# Nanobody edits against a stress-response A/B barrel domain-containing protein

Target sequence: MASKQIHRVTMFKIPSPVDQKRLIDLYRGLPDRALKDGKRYILSAAVGPTFDDARNQGYTLAAFTMFETEDDMKYYDEQCSEHAEIKKLARSLQIPKPMMVYFQNAL

Starting nanobody, numbered sequentially along the chain: QVQLQESGGGLVQAGGSLRLSCVASGRTSDLDAIVWFRQAPGKERKFVAAIDDEDLYYAESVKGRFTISRDNAKNTVHLQMNSLKPEDTAVYYCHSRNKYSSDQYWGKGTQVTVSS

Predicted starting complex, target first:
Amino acid sequence: MASKQIHRVTMFKIPSPVDQKRLIDLYRGLPDRALKDGKRYILSAAVGPTFDDARNQGYTLAAFTMFETEDDMKYYDEQCSEHAEIKKLARSLQIPKPMMVYFQNAL
Amino acid sequence: QVQLQESGGGLVQAGGSLRLSCVASGRTSDLDAIVWFRQAPGKERKFVAAIDDEDLYYAESVKGRFTISRDNAKNTVHLQMNSLKPEDTAVYYCHSRNKYSSDQYWGKGTQVTVSS
């Protein structure tokens, strides 16, 4: 029976591409660097500047992470040192709170 | 502890050129990138160009027409604006951040007006 993986989308309103690049650099290689009990737990990650589109609502950077379980995402939020660095940089930018949603594939 | 001051704005005909300057004073060694924004009347403030150490960044609408450069001896960043268009009309702001804190620094802005 296949596990119901957790899909997480986080979108940021970061006006400066300099700041966007710095945050992107912290996502680079994240599934390889972030460990839970000594093993990889982030199934995949993607991040990138958004294209100019009237529907983007001012969001300039989108990030995606995927986890096997909700417990893994809880670890990402509460204990992962790599994610803590991402959050620290984001707070230092003094931008609006990012929009974050997570879900399981309903298909 | 840091002040940013823009200069070089003015009135110019379409096709003309202007050179803006952003002079940083105070404790400038802790500054992050220097970023130019602009704001047209009734519009949001938008990114124009930035310089961060060796990296240069430009908004798509200004690529090939604007050049950002730094004169470290004078703590000054320049924005050379060529082939100006009426849609470049805006107040231009210089911005930076402290590398180690949340502090942000904005200049007061310099008006650029491009007439047809």
């Amino acid at each position: 029976m296949a596990s119901k993986q957790i899909h997480r989308v986080t979108m940021f309103k970061i006006p400066s591409p300099v700041d966007q690049k710095r945050l992107i650099d912290l996502y680079r290689g994240l599934p390889d660097r972030a460990l839970k009990d000594g093993k990889r737990y982030i199934l995949s990650a993607a991040v990138g500047p958004t294209f100019d589109d009237a529907r983007n609502q001012g969001y300039t950077l989108a990030a995606f992470t995927m986890f096997e379980t909700e417990d893994d995402m809880k670890y990402y939020d509460e204990q992962c040192s790599e994610h803590a660095e991402i959050k620290k940089l984001a707070r230092s930018l003094q931008i609006p709170k990012p929009m974050m949603v997570y879900f399981q594939n309903a298909l | 502890q840091v002040q940013l001051q823009e200069s070089g704005g003015g009135l110019v005909q379409a096709g003309g050129s202007l050179r803006l300057s952003c002079v940083a004073s105070g404790r400038t060694s802790d500054l992050d990138a220097i970023v130019w924004f602009r704001q047209a009347p009734g519009k949001e403030r938008k990114f124009v160009a930035a310089i961060d150490d060796e990296d240069l960044y430009y908004a798509e609408s200004v690529k090939g027409r604007f050049t950002i450069s730094r004169d470290n001896a004078k703590n000054t960043v320049h924005l050379q604006m060529n082939s100006l268009k009426p849609e470049d009309t805006a107040v231009y702001y210089c911005h930076s951040r402290n590398k180690y804190s949340s502090d942000q620094y904005w200049g007061k802005g310099t008006q650029v007006t491009v007439s047809s």

Every structure and effect described here was computed rather than measured.

## Asp52Tyr, Arg97Tyr and Gln104Tyr

For this mutant, the prediction was weaker binding than the starting design. Originally, binder Asp52 and Arg97 formed salt bridges with target Arg22 and Asp19, respectively, and binder Gln104 hydrogen-bonded to target Gln94. Neutral tyrosines could supply neither bridge, a possible cause, but the mutant could not be placed reliably.

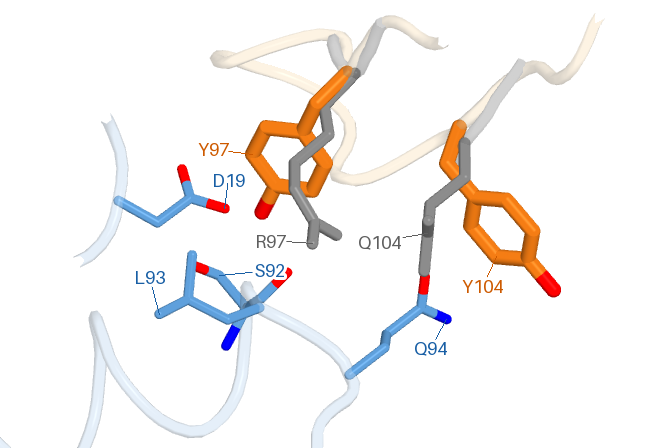
Gln104Tyr and Arg97Tyr overlaid on the earlier pose, with old side chains gray, new ones orange, and target Asp19, Ser92, Leu93 and Gln94 blue. These views use one predicted model apiece and draw its polar contacts as dashes; the text counts only contacts that most of the models share.

## Tyr57Glu, Ser102Asp and Gln104Leu

With these edits, the starting design's affinity was expected to fall. Binder Tyr57 had rested against target Pro17 and Val18, a nonpolar patch probably ill suited to glutamate. Leucine also lacked the amide that let binder Gln104 form side-chain hydrogen bonds. The new contacts were uncertain.

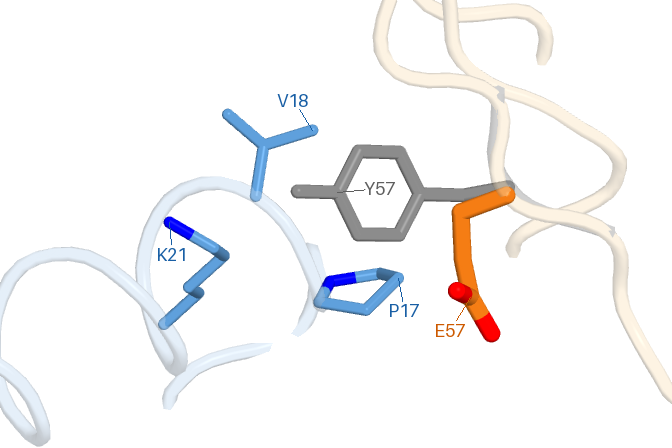
Tyr57Glu overlaid on the earlier pose, beside target Pro17, Val18 and Lys21.

## Asp32Gly, Ala33Thr and Arg97Lys

This combination was modelled as binding more loosely than the start. Glycine removed the carboxylate that paired binder Asp32 with target Arg22, threonine added bulk where binder Ala33 met target Val18, and lysine shortened the partner of target Asp19. No dependable pose emerged to distinguish these effects.

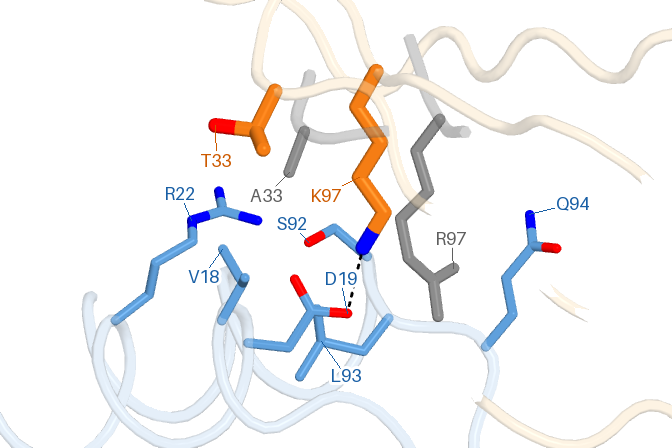
Arg97Lys and Ala33Thr near target Val18, Asp19, Arg22 and Leu93.

## Asp52Glu

In our computational screen, Asp52Glu was predicted to leave binding about unchanged, and it was not kept. The longer side chain only grazed target Val18 and lost the salt bridge to target Arg22, suggesting that this bridge contributed little.

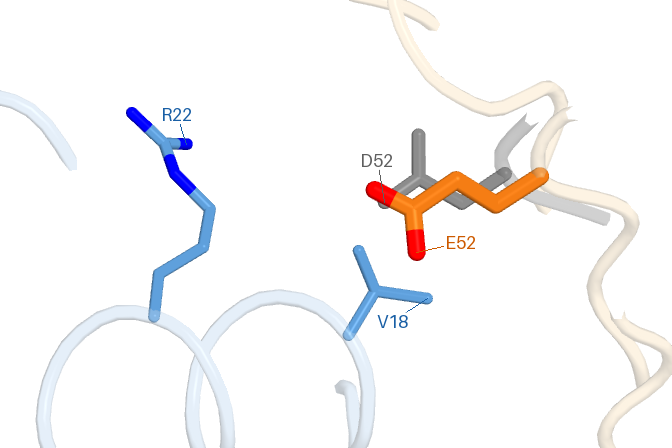
Asp52Glu beside target Val18 and Arg22.

## Gln104Ser

Introducing Gln104Ser into CDR3 greatly raised predicted affinity, making this mutant the current lead. Serine kept the hydrogen bond to target Gln94. Binder Arg97 gained its own bond to that glutamine and packed against target Asp19, while target Arg22 traded its bridge with binder Asp52 for a hydrogen bond with binder Ser102. The smaller residue may have let the loop settle closer.

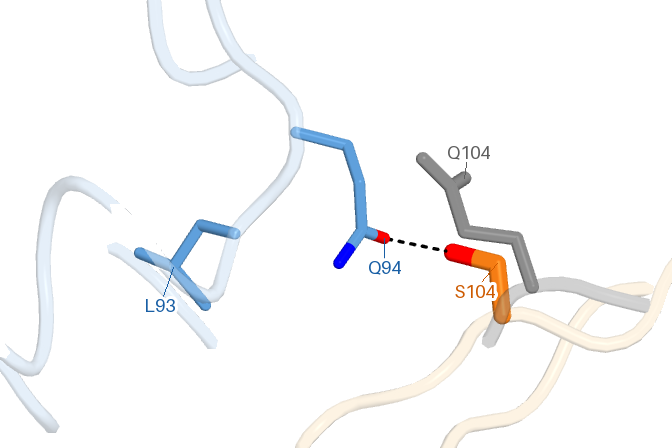
Gln104Ser beside target Leu93 and Gln94.

## Asp52Tyr, Arg97Ala and Ser102Trp

Here the prediction was much weaker binding than the current lead. Binder Arg97 had linked target Asp19 with target Leu93 and Gln94, a span beyond alanine's reach. That loss was a plausible cause, although the edits came together and yielded no trustworthy complex.

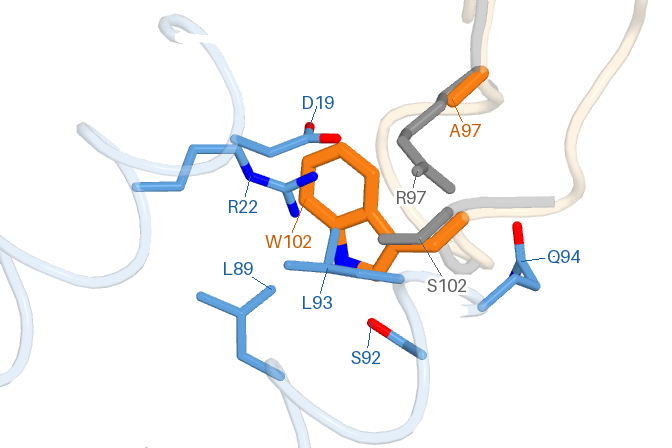
Ser102Trp and Arg97Ala overlaid on the earlier pose, near target Asp19, Arg22, Leu89 and Gln94.

## Asp52Leu, Tyr57Trp and Ser102Trp

With these edits, affinity was expected to rise, and all were carried forward. In CDR2, Trp57 kept contact with target Pro17 and Val18 and also reached Lys21, while binder Leu52 only brushed the target. In CDR3, Trp102 exchanged serine's hydrogen bonds for packing against target Arg22, Leu89 and Ser92. The broad rings probably buried more surface.

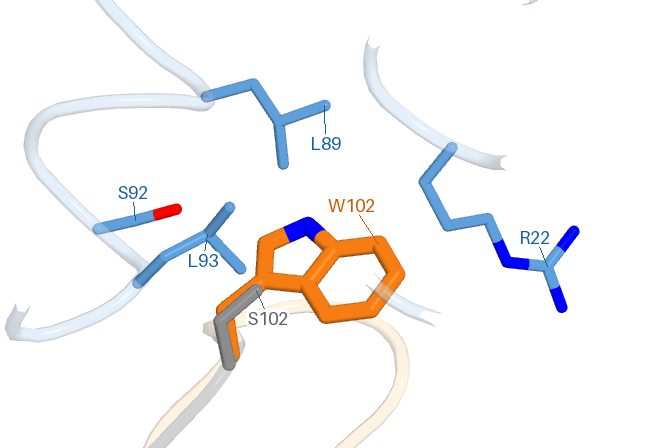
Ser102Trp among target Arg22, Leu89, Ser92 and Leu93.

## Asp32Glu, Leu52Met and Arg97Tyr

This mutant was modelled as binding far more loosely than the current lead. Binder Tyr97 lay against target Val18 and Arg22, without arginine's bonds to target Asp19, Leu93 and Gln94. Binder Glu32 lost the bridge to target Arg22, and binder Ser104 lost its hydrogen bond. New packing, including binder Met52 against target Lys21, apparently could not compensate.

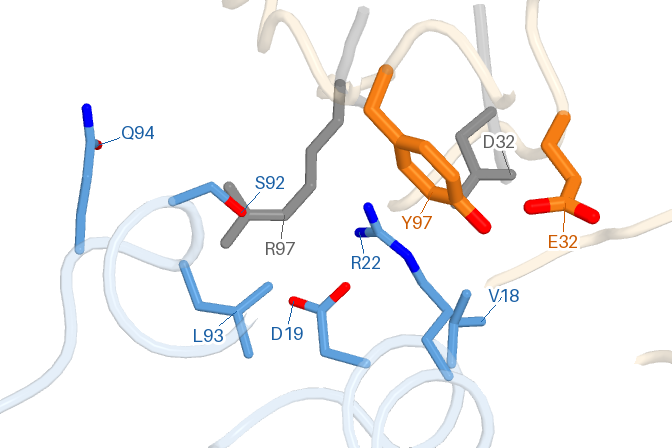
Arg97Tyr and Asp32Glu near target Val18, Asp19, Arg22 and Gln94.

## Trp102Ser

Reverting this position alone was predicted to weaken binding, so tryptophan stayed. Serine touched target Ser92 and made a backbone hydrogen bond with target Gln94, but gave up the packing against target Arg22 and Leu89. Binder Arg97 also lost its hydrogen bonds to target Leu93 and Gln94, suggesting that the ring helped position this version of CDR3.

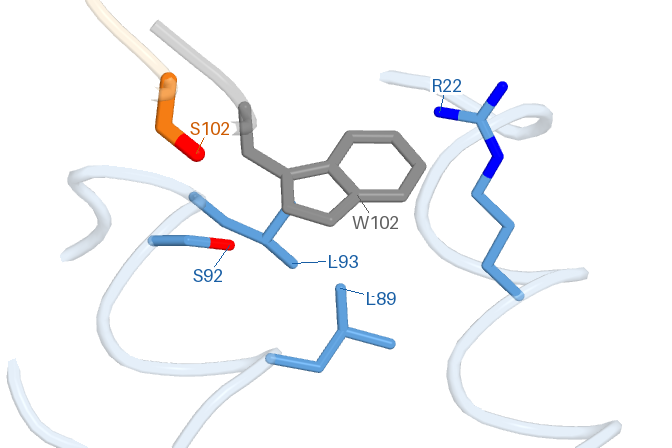
Trp102Ser among target Arg22, Leu89, Ser92 and Leu93.

## Arg97Tyr, Asp103Ile and Ser104Asp

Introducing these CDR3 edits sharply lowered predicted affinity relative to the current lead. Binder Asp103 had made no lasting contact, so the likelier causes were losing arginine's salt bridge and putting a charge beside target Gln94. The mutant's placement was too uncertain to check this.

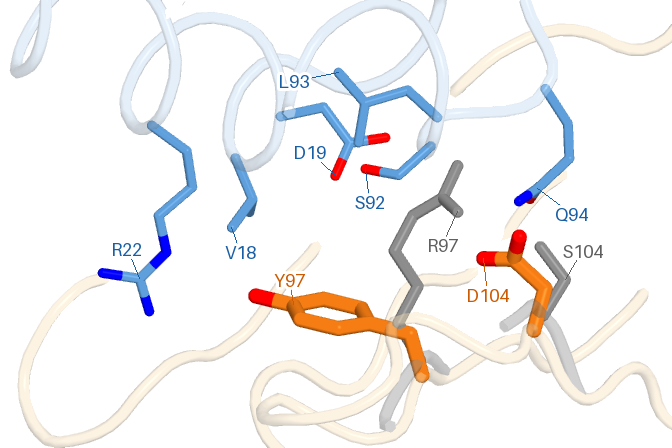
Arg97Tyr and Ser104Asp overlaid on the earlier pose, near target Asp19, Leu93 and Gln94.

## Asp32Tyr, Arg97Lys and Asp103His

The prediction for this set was much weaker binding than the current lead. Tyrosine removed the charge facing target Arg22. Lysine stayed positive but lacked arginine's branched guanidinium group, which can hydrogen-bond in several directions. Charge alone may have been insufficient at binder position 97, though no reliable structure showed this.

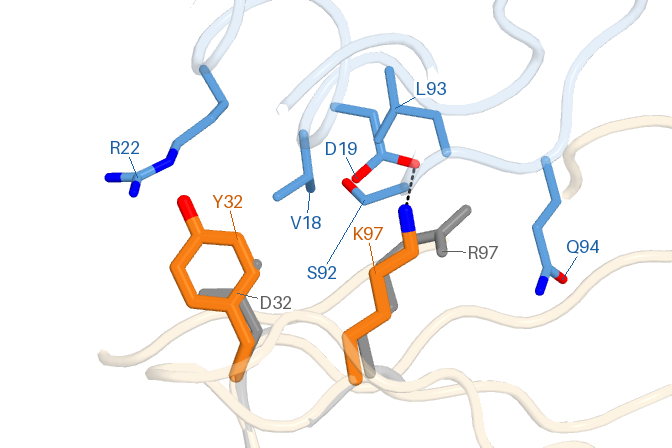
Arg97Lys and Asp32Tyr near target Val18, Asp19, Arg22 and Gln94.

## Ala33Gly, Ala50Thr and Ser104Thr

With these edits, affinity was expected to fall far below that of the current lead. Both binder alanines had sat by target Val18, and binder Ser104 had bonded to target Gln94. Branched threonines might have crowded those sites, but without a credible pose the large drop remained unexplained.

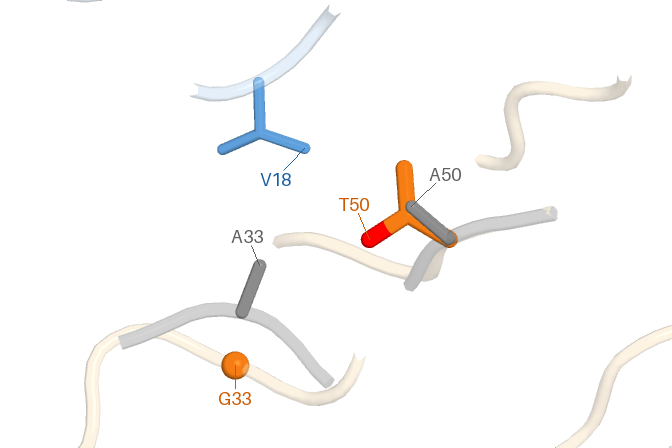
Ala33Gly and Ala50Thr overlaid on the earlier pose, beside target Val18.

## Ala50Met, Arg97Lys and Trp102Phe

This combination was modelled as binding far more loosely than the current lead, in a shifted pose. Binder Met50 met target Pro17, Val18 and Lys21, seemingly displacing binder Trp57 from the proline and valine. Binder Lys97 kept the bridge to target Asp19 but lost arginine's hydrogen bonds and sat near the like-charged target Arg22. Binder Phe102 lay along target Ser92, Leu93 and Gln94.

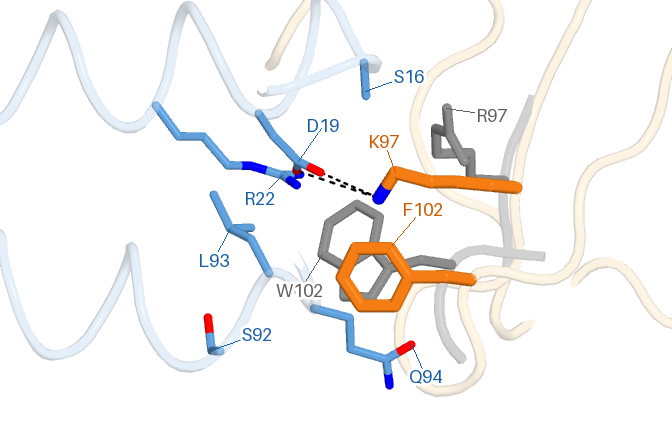
Trp102Phe and Arg97Lys near target Asp19, Arg22, Leu93 and Gln94, with the old binder overlaid on the new pose.

## Ala33Gly, Trp102Ser and Ser104Pro

These edits were predicted to strengthen binding, and the mutant became the current lead. Binder Gly33 barely reached target Val18, but binder Asp32, Val35 and Leu52 closed around it. Binder Ser102 hydrogen-bonded to target Arg22 and Ser92, and binder Pro104 packed against target Gln94.

Trp102Ser alone had been unfavorable, so its companions apparently made the difference. Proline may have stiffened CDR3 and glycine may have made room, but neither was tested separately.

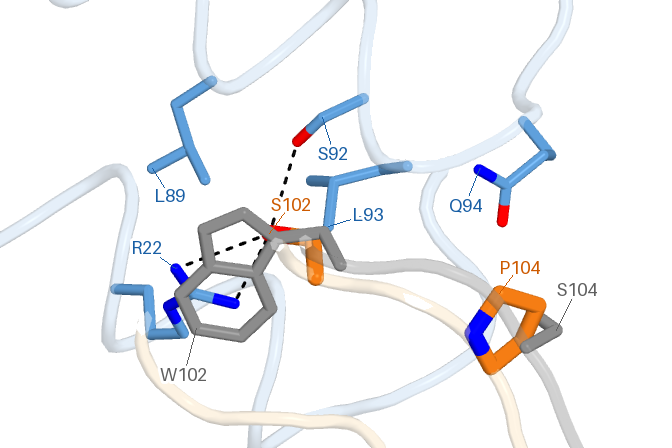
Trp102Ser and Ser104Pro near target Arg22, Leu89, Ser92 and Gln94.

## Asp32Leu, Lys99Arg and Pro104Gln

Introducing these edits into the current lead lowered its predicted affinity. Target Arg22 lost both its salt bridge to binder position 32 and its backbone hydrogen bond with binder position 99, and now sat near the positive binder Arg97. A restored hydrogen bond between binder Gln104 and target Gln94 apparently did not offset this.

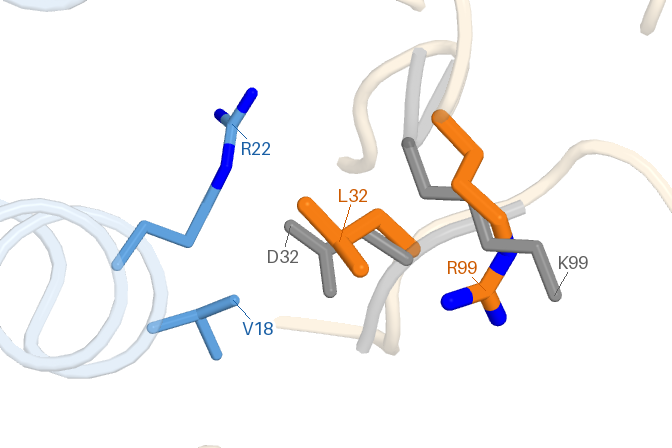
Asp32Leu and Lys99Arg beside target Val18 and Arg22.

## Asp32Tyr

For this CDR1 edit, predicted binding was about level with the current lead, which was retained. Tyrosine packed against target Val18 and Arg22. It lost the salt bridge but also removed a negative charge near target Asp19, so gains and losses may have cancelled.

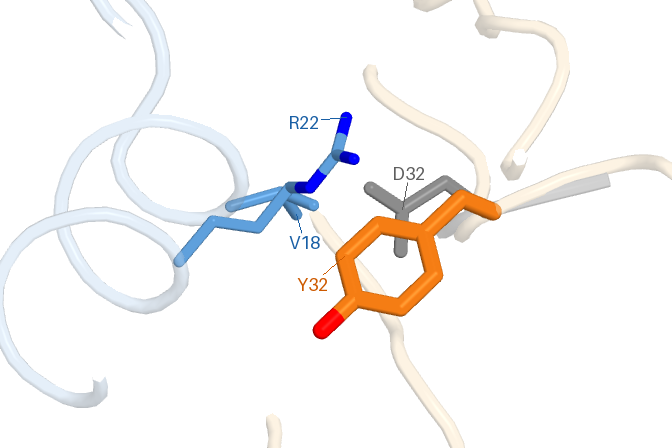
Asp32Tyr beside target Val18 and Arg22.

## Asp32Gly, Gly33Ile and Val35Tyr

With these edits, affinity was expected to drop steeply from that of the current lead. These CDR1 positions had surrounded target Val18, and isoleucine and tyrosine plausibly overfilled the space. No convincing arrangement emerged to confirm it.

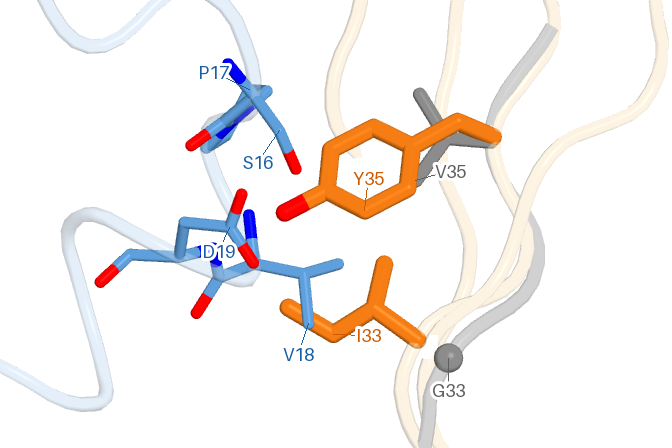
Val35Tyr and Gly33Ile overlaid on the earlier pose, near target Ser16, Pro17, Val18 and Asp19.

## Trp57Tyr, Asn98Ser and Lys99Tyr

This mutant was modelled as binding far more loosely than the current lead. It shrank the ring covering target Pro17, Val18 and Lys21 and altered CDR3 beside target Arg22. Its pose was uncertain, and since earlier leads had tolerated binder Tyr57, the smaller ring alone hardly explained the loss.

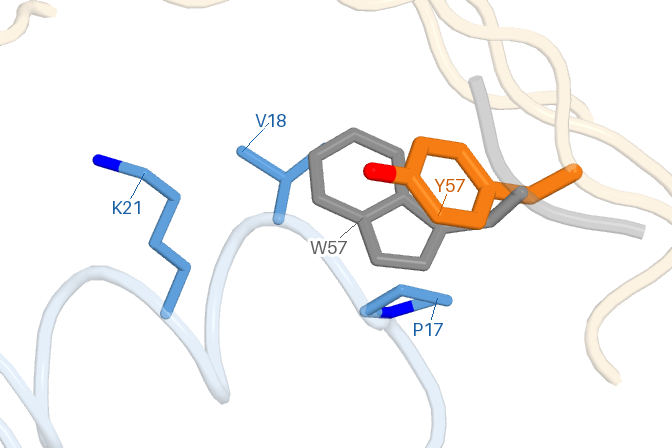
Trp57Tyr beside target Pro17, Val18 and Lys21.

## Ala33Gly, Asp52Leu, Tyr57Trp and Gln104Pro

The best design overall carried these net edits, with binder position 102 back at serine. It was predicted to bind far better than the start, through a confidently modelled interface.

Final sequence: QVQLQESGGGLVQAGGSLRLSCVASGRTSDLDGIVWFRQAPGKERKFVAAILDEDLWYAESVKGRFTISRDNAKNTVHLQMNSLKPEDTAVYYCHSRNKYSSDPYWGKGTQVTVSS

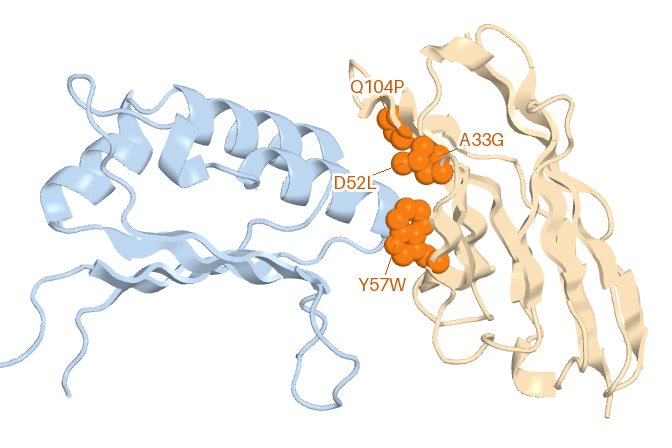
The whole final complex, with the target pale blue, the binder pale orange and side chains that differ from the start as orange spheres.

The predictions favored arginine at binder position 97, joining target Asp19 to the Leu93 backbone and Gln94. Every mutant replacing it fared worse, even with lysine, although it was never changed alone. They also favored a nonpolar cover for the helical patch at target Pro17 and Val18, built from binder Val35, Phe47, Leu52 and Trp57, with binder Phe37 against the adjoining loop.

At binder position 104, serine clearly beat glutamine, and proline worked in combination. Binder position 102 could offer either tryptophan's packing or serine's hydrogen bonds, depending on the accompanying edits. Salt bridges from binder positions 32 and 52 to target Arg22 each appeared dispensable.

On the less certain evidence of combined edits, the predictions favored avoiding extra bulk at binder positions 33, 35 and 50, acidic residues at 57, 102 and 104, and above all the loss of Arg97.